# Designing a minibinder against peptidyl-tRNA hydrolase

The target was peptidyl-tRNA hydrolase from a Candidatus Bathyarchaeota archaeon.

Target sequence: MNKEKRKGQKDTPQPFGYKQAIILRIDLNMSCGKAAVQACHGAVSASEETKKRHPQWFRNWMQEGQRKIVLKANSKEELQELEKKAKKLDIPTYLVSDMGLTELPPGTITALGIGPAPSNLIDKVTGTLSLY

Starting binder sequence: GKSPFQKMADRYKKHIDKLPKSGKQEREFKALKKALKSPKATIEQLNDLAVLMKLIALDNISEKDIKTAKEFQKEVDKLYEEQEKANQ

Folding the sequences together gives this model.
Amino acid sequence: MNKEKRKGQKDTPQPFGYKQAIILRIDLNMSCGKAAVQACHGAVSASEETKKRHPQWFRNWMQEGQRKIVLKANSKEELQELEKKAKKLDIPTYLVSDMGLTELPPGTITALGIGPAPSNLIDKVTGTLSLY
Amino acid sequence: GKSPFQKMADRYKKHIDKLPKSGKQEREFKALKKALKSPKATIEQLNDLAVLMKLIALDNISEKDIKTAKEFQKEVDKLYEEQEKANQ
Repeated sequence: MNKEKRKGQKDTPQPFGYKQAIILRIDLNMSCGKAAVQACHGAVSASEETKKRHPQWFRNWMQEGQRKIVLKANSKEELQELEKKAKKLDIPTYLVSDMGLTELPPGTITALGIGPAPSNLIDKVTGTLSLY
Repeated sequence: GKSPFQKMADRYKKHIDKLPKSGKQEREFKALKKALKSPKATIEQLNDLAVLMKLIALDNISEKDIKTAKEFQKEVDKLYEEQEKANQ
């Protein structure tokens, strides 16, 4: 009885997929463990902003398994430009500051969390950035 | 009277209908219009329409239509919240 599944699905639009982008500064030469922690800060805090501002986006992302991409940036200024692009699209963001860890000055901006948001909107912000 | 869901769907379908669209966007819009006529239409499909409108407005580089798409998304998010409370 499996050949009749989804009979009406060809006329039903597919929902947009959702993802979160985490942008890490590679110019800081963070260790793997440090970079992972900064990415976690970005993911948690940006997702909290999305839950408040776009609860349907947050719910869809959670149901799809919290897909994430992690990308590279080469400077603080690049993170700030990405933040501006995301804000213009009404995508919640979070800039991550290091709280005085070793080898970095206190308050160093280390990462940016973007979304979660519809994947096509994330792509308009992140463009051609390389995967971490 | 029409429900808040149906009033919102009707208003924004009319708005999007007038916007320049790519061939792909036209097909996506046509499919969403058909789905939203069904009594089984869902808030997820209405959210998809809001996302499509924002993408169309961005491609057209239209700040006015981007603002309207932002308003649409806000209304969808509010309706979702209200539906969640009613289902408690």

All structures and binding outcomes here were computed, and none was measured experimentally.

## Helix 3 along target F16 and K124

The first design carried L52N in binder helix 3, where the leucine lay against target F16. Binding was expected to decrease sharply relative to the baseline, the starting binder. The variant could not be placed reliably on the target. A polar amide was probably a poor substitute for leucine beside an aromatic ring.

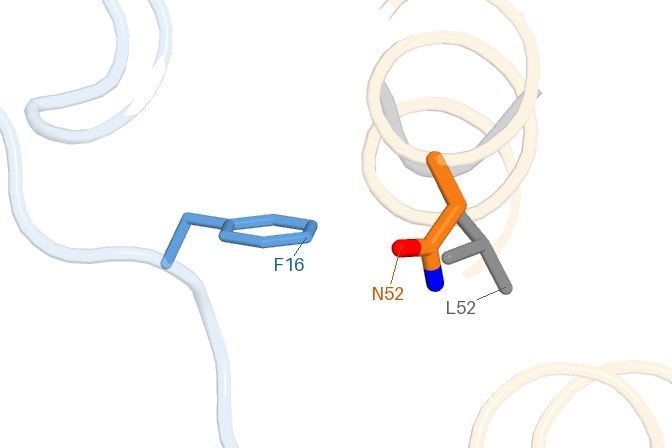
L52N beside target F16, with the old side chain in gray, the new one in orange and the target in blue. In every panel, a dashed line is a polar contact in that particular model; the text counts only contacts that most of the models share.

D59E lengthened a helix 3 aspartate that formed a salt bridge with target K124. The swap greatly weakened predicted binding, and the binder's position became uncertain. Since the charge was unchanged, the site may have depended on aspartate's shorter reach.

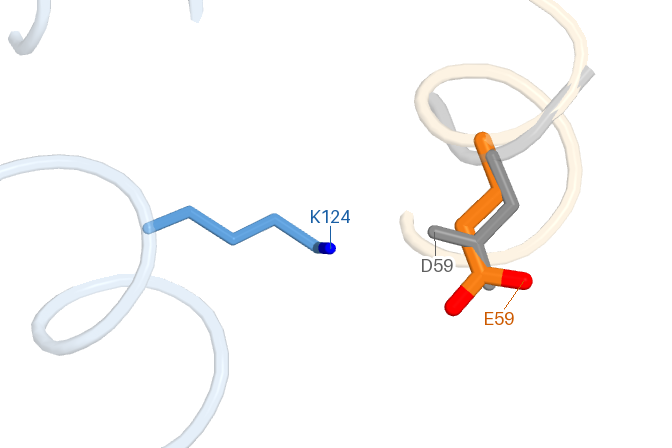
D59E near target K124, overlaid on the earlier pose.

D48S replaced a helix 3 aspartate resting against target P15 and F16. One would expect this variant to bind much more weakly than the baseline. No dependable binding mode emerged, perhaps because serine was too small to maintain contact with that loop.

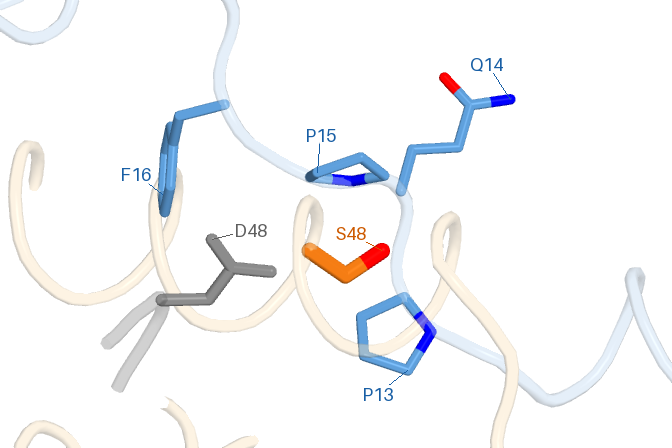
D48S with target P13 to F16, overlaid on the earlier pose.

L55G removed a helix 3 side chain that touched target F16, N120, L121 and K124. With it in place, the binder fell far below the baseline in the predictions and had no settled placement. Glycine likely left a hydrophobic cavity and may also have loosened the helix.

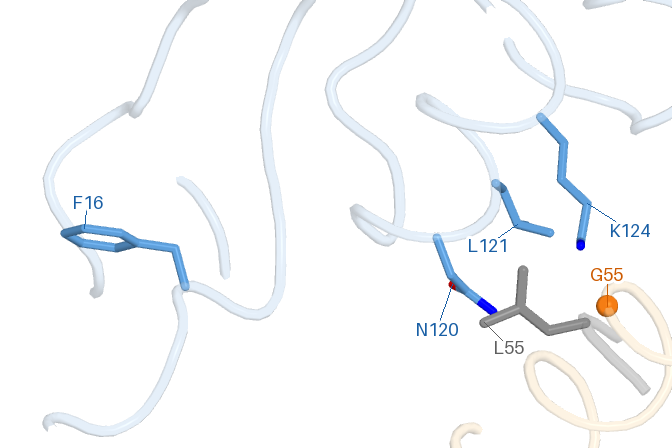
L55G among target F16, N120, L121 and K124.

## Helices 3 and 4 around target H54 to R59

The next design combined L52P, D59E and D77Y. Binder L52 and D59 met target F16 and K124, while D77 in helix 4 hydrogen-bonded to target H54 and touched P55. Predicted affinity was far lower, and the complex was poorly defined. D59E had been damaging alone, and proline tends to break helices, so the effect of D77Y could not be separated.

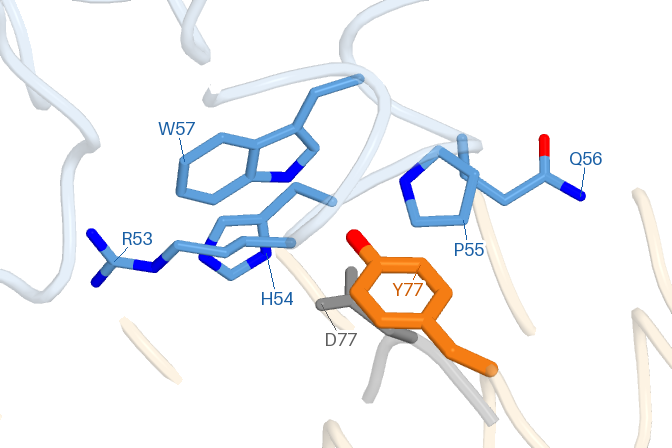
D77Y beside target R53 to W57.

K70R, Y80Q and E84R came together in helix 4. Binder K70 touched target D90, Y80 lay across target P55, Q56 and R59, and E84 had no lasting partner. Binding was expected to drop steeply, and no trustworthy arrangement was found. Losing the tyrosine ring or adding positive charge near target R59 could have hurt, but neither was tested alone.

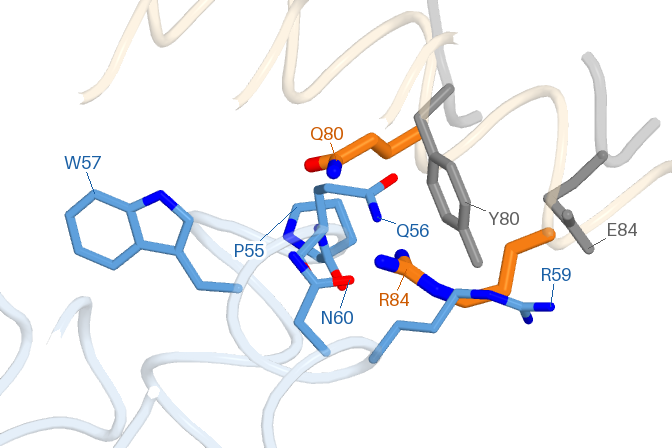
Y80Q and E84R near target P55 to N60, overlaid on the earlier pose.

## Helix 2 at target P13

A31E put a charge in helix 2, where alanine sat against target P13. The swap left predicted binding about as it was. Glutamate only grazed P13, while binder I43 reached target Q56 and binder K70 gained a hydrogen bond to the target K88 backbone. The position seemed tolerant, but the swap was not kept.

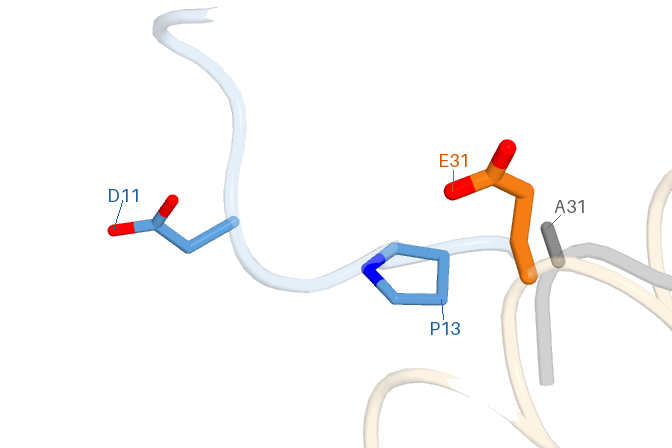
A31E near target D11 and P13.

## The patch at target L89 and L121

K54N shortened a helix 3 lysine that hydrogen-bonded to the target L89 backbone and leaned on target L121. One would expect far weaker binding from this variant, whose placement was unreliable. Asparagine probably lacked the long nonpolar stretch needed to cover L121.

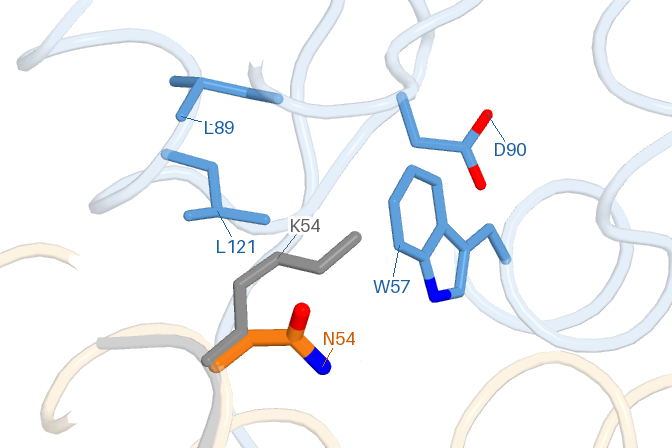
K54N with target W57, L89, D90 and L121, overlaid on the earlier pose.

Another design joined L58R, K70R and Y80R. Binder L58 in helix 3 had touched target L89 and K124, K70 had met target D90, and Y80 had covered target P55, Q56 and R59. The modelled binder badly underperformed the baseline and found no clear position. Arginines near target K124 and R59 may have been repelled, though no single swap could be blamed.

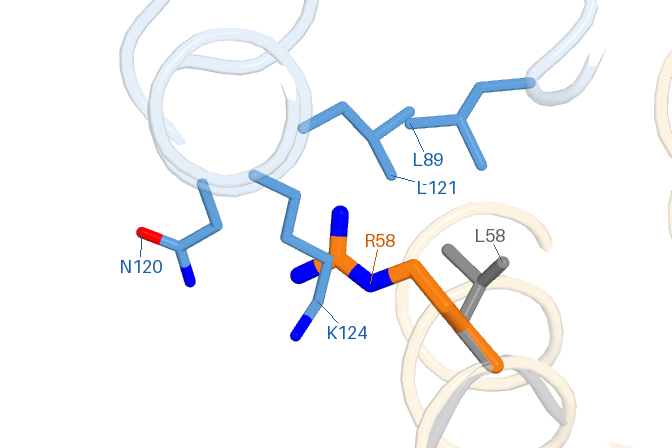
L58R with target L89, N120, L121 and K124, overlaid on the earlier pose.

## The loop from target T12 to F16

Q45F replaced a helix 3 glutamine that only brushed target T12. Predicted affinity was much higher, and this design became the baseline. The phenylalanine settled against target P13. Elsewhere, binder E44 gained a hydrogen bond to target N60, and binder Y80 lost its packing against target R59. Aromatic rings pair well with proline, which plausibly explained the gain.

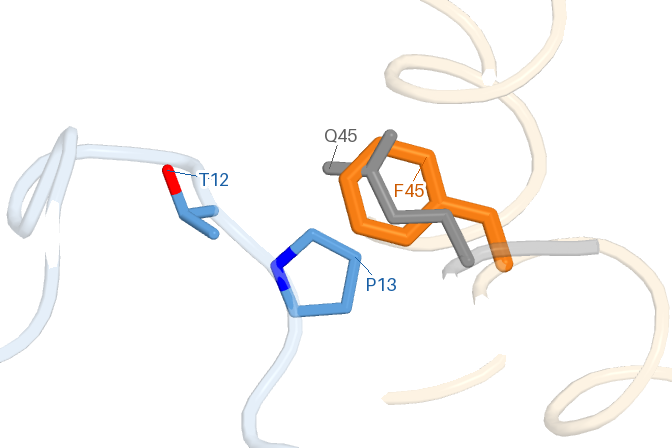
Q45F beside target T12 and P13.

E28K reversed the charge of a helix 2 residue that had faint contact with target P13 and Q14. Binding was expected to increase, and the swap joined Q45F in the baseline. The lysine hydrogen-bonded to the target Q14 backbone and lay along target F16. It apparently offered both a donor for a backbone carbonyl and a carbon chain for the ring.

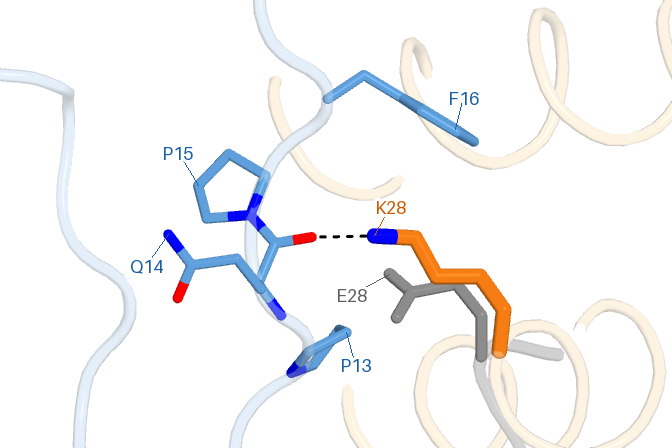
E28K alongside target P13 to F16.

## Helix 3 against target L121

L55I changed the branching of a leucine that, in this baseline, touched target F16, N120 and L121. The swap weakened predicted binding and was dropped. Isoleucine kept F16 and N120 but lost L121, and binder N47 lost a hydrogen bond to target W57. Together with L55G, this suggested that the site needed leucine's shape as well as its bulk.

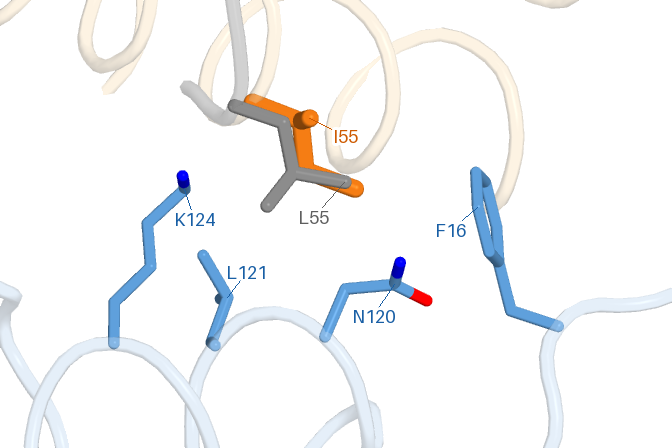
L55I among target F16, N120, L121 and K124.

K54M replaced the lysine that bonded to the target L89 backbone and touched target L121. One would expect this variant to bind about as tightly as the baseline, which stayed unchanged. Methionine gave up the hydrogen bond but held L121, and binder E63 gained a salt bridge to target K88. Set beside K54N, this suggested that a long chain mattered more than the hydrogen bond, although the new bridge may have compensated.

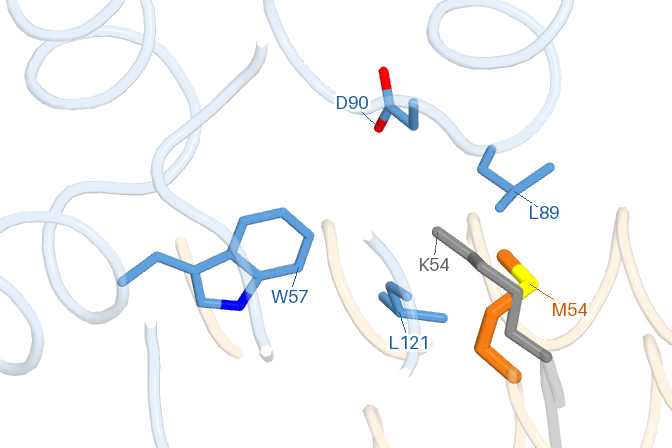
K54M with target W57, L89, D90 and L121.

## Helix 4 beside target H54 and W57

Q73M altered a helix 4 glutamine lying against target W57. With methionine there, the binder was predicted to do far worse than the baseline, and its docking became uncertain. The amide had hydrogen-bonded to W57 in the starting design, so polarity may have mattered, but that bond was not evident in this baseline.

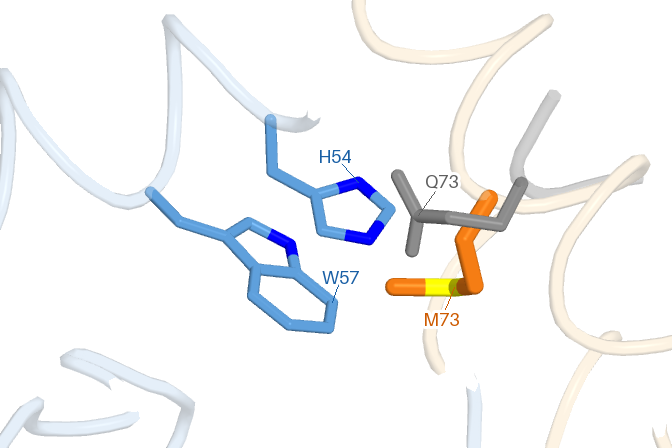
Q73M near target H54 and W57, overlaid on the earlier pose.

D77E extended the aspartate that touched and hydrogen-bonded to target H54. Computed affinity was far lower, with no convincing bound arrangement. As at binder position 59, the extra methylene may have spoiled a closely spaced polar contact.

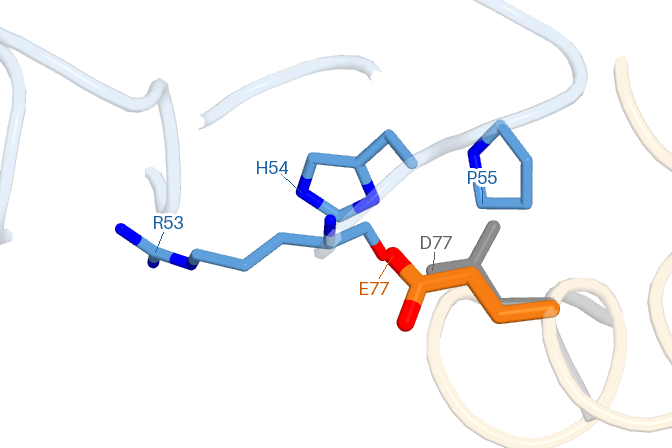
D77E beside target R53, H54 and P55, overlaid on the earlier pose.

V76L enlarged a helix 4 valine that just skimmed target Q56. Binding was expected to decrease greatly, so the baseline stood. Leucine made no persistent target contact, and packing against target H54 passed from binder D77 to Q73. These small shifts did not explain so large a loss.

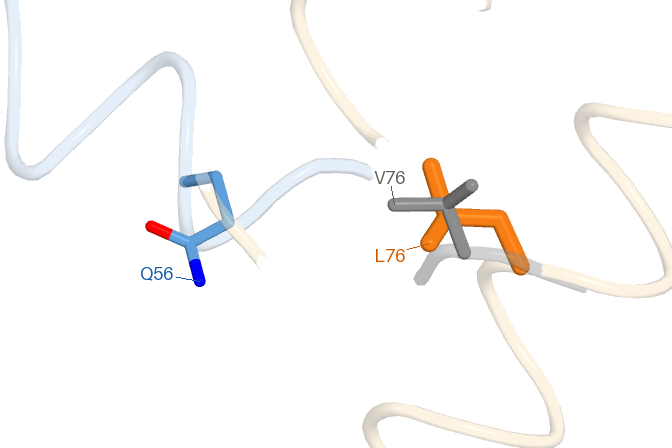
V76L near target Q56.

## Helices 3 and 4 across the target face

V51I, L58V and E81R were made together. In helix 3, V51 touched target F16 and P118, and L58 touched target L89 and K124. In helix 4, E81 rested on target P55. The swaps strengthened predicted binding, and all three were kept.

Binder I51 and V58 retained the same partners, while R81 kept P55 and added hydrogen bonds to the backbone of target K52 and R53. Binder I66 reached target L89, and binder N47 lost its bond to target W57. Arginine suits exposed backbone carbonyls, and isoleucine may have filled its site better, but the credit could not be divided.

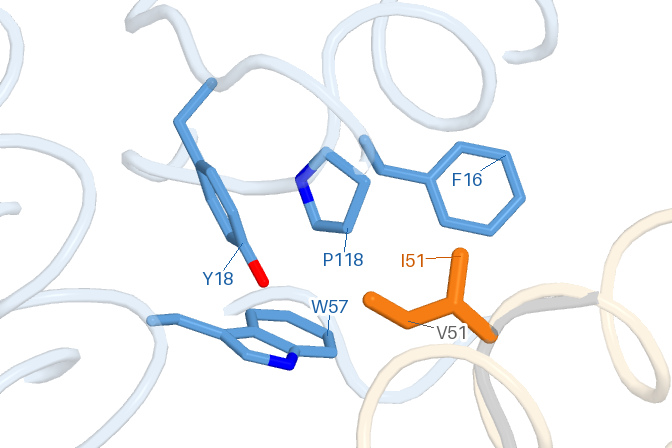
V51I among target F16, Y18, W57 and P118.

## The resulting complex

The best design carried E28K, Q45F, V51I, L58V and E81R. It had a confidently modelled interface and was predicted to bind far better than the starting binder.

Final binder sequence: GKSPFQKMADRYKKHIDKLPKSGKQERKFKALKKALKSPKATIEFLNDLAILMKLIAVDNISEKDIKTAKEFQKEVDKLYREQEKANQ

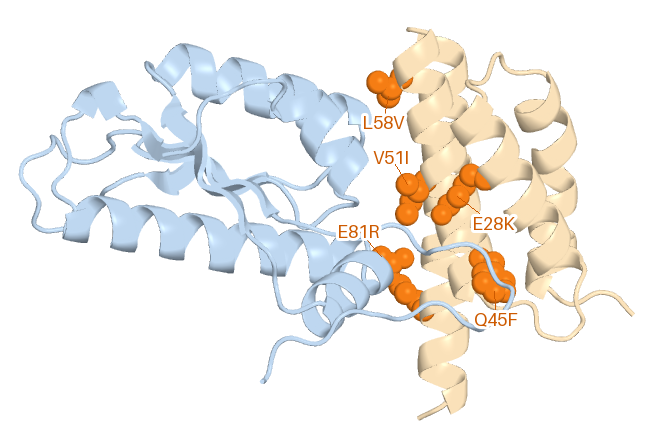
The whole final complex, with the target in pale blue, the binder in pale orange and the changed side chains as orange spheres.

## What the target wants

The predictions favored a largely nonpolar helix 3 across target F16, P118, L121 and L89. That meant leucine at binder 52 and 55, valine or isoleucine at 51, leucine or valine at 58, and a long lysine or methionine at 54. Along the target's T12 to F16 loop, they favored phenylalanine at binder 45, lysine at 28 and aspartate at 48.

Among the polar contacts, they favored aspartate at binder 59 for target K124, aspartate at 77 for target H54, and glutamine at 73 beside target W57. Tyrosine at binder 80 and arginine at 81 suited the surface around target P55 in the models, though both were tested only in combined swaps.

The predictions argued against lengthening the aspartates at binder 59 and 77, shrinking 48, 54 or 55, or making 52 polar. Even the conservative-looking L55I, Q73M and V76L lowered predicted binding. The clearest gains came from giving residues that scarcely reached the target a side chain suited to the nearby loop.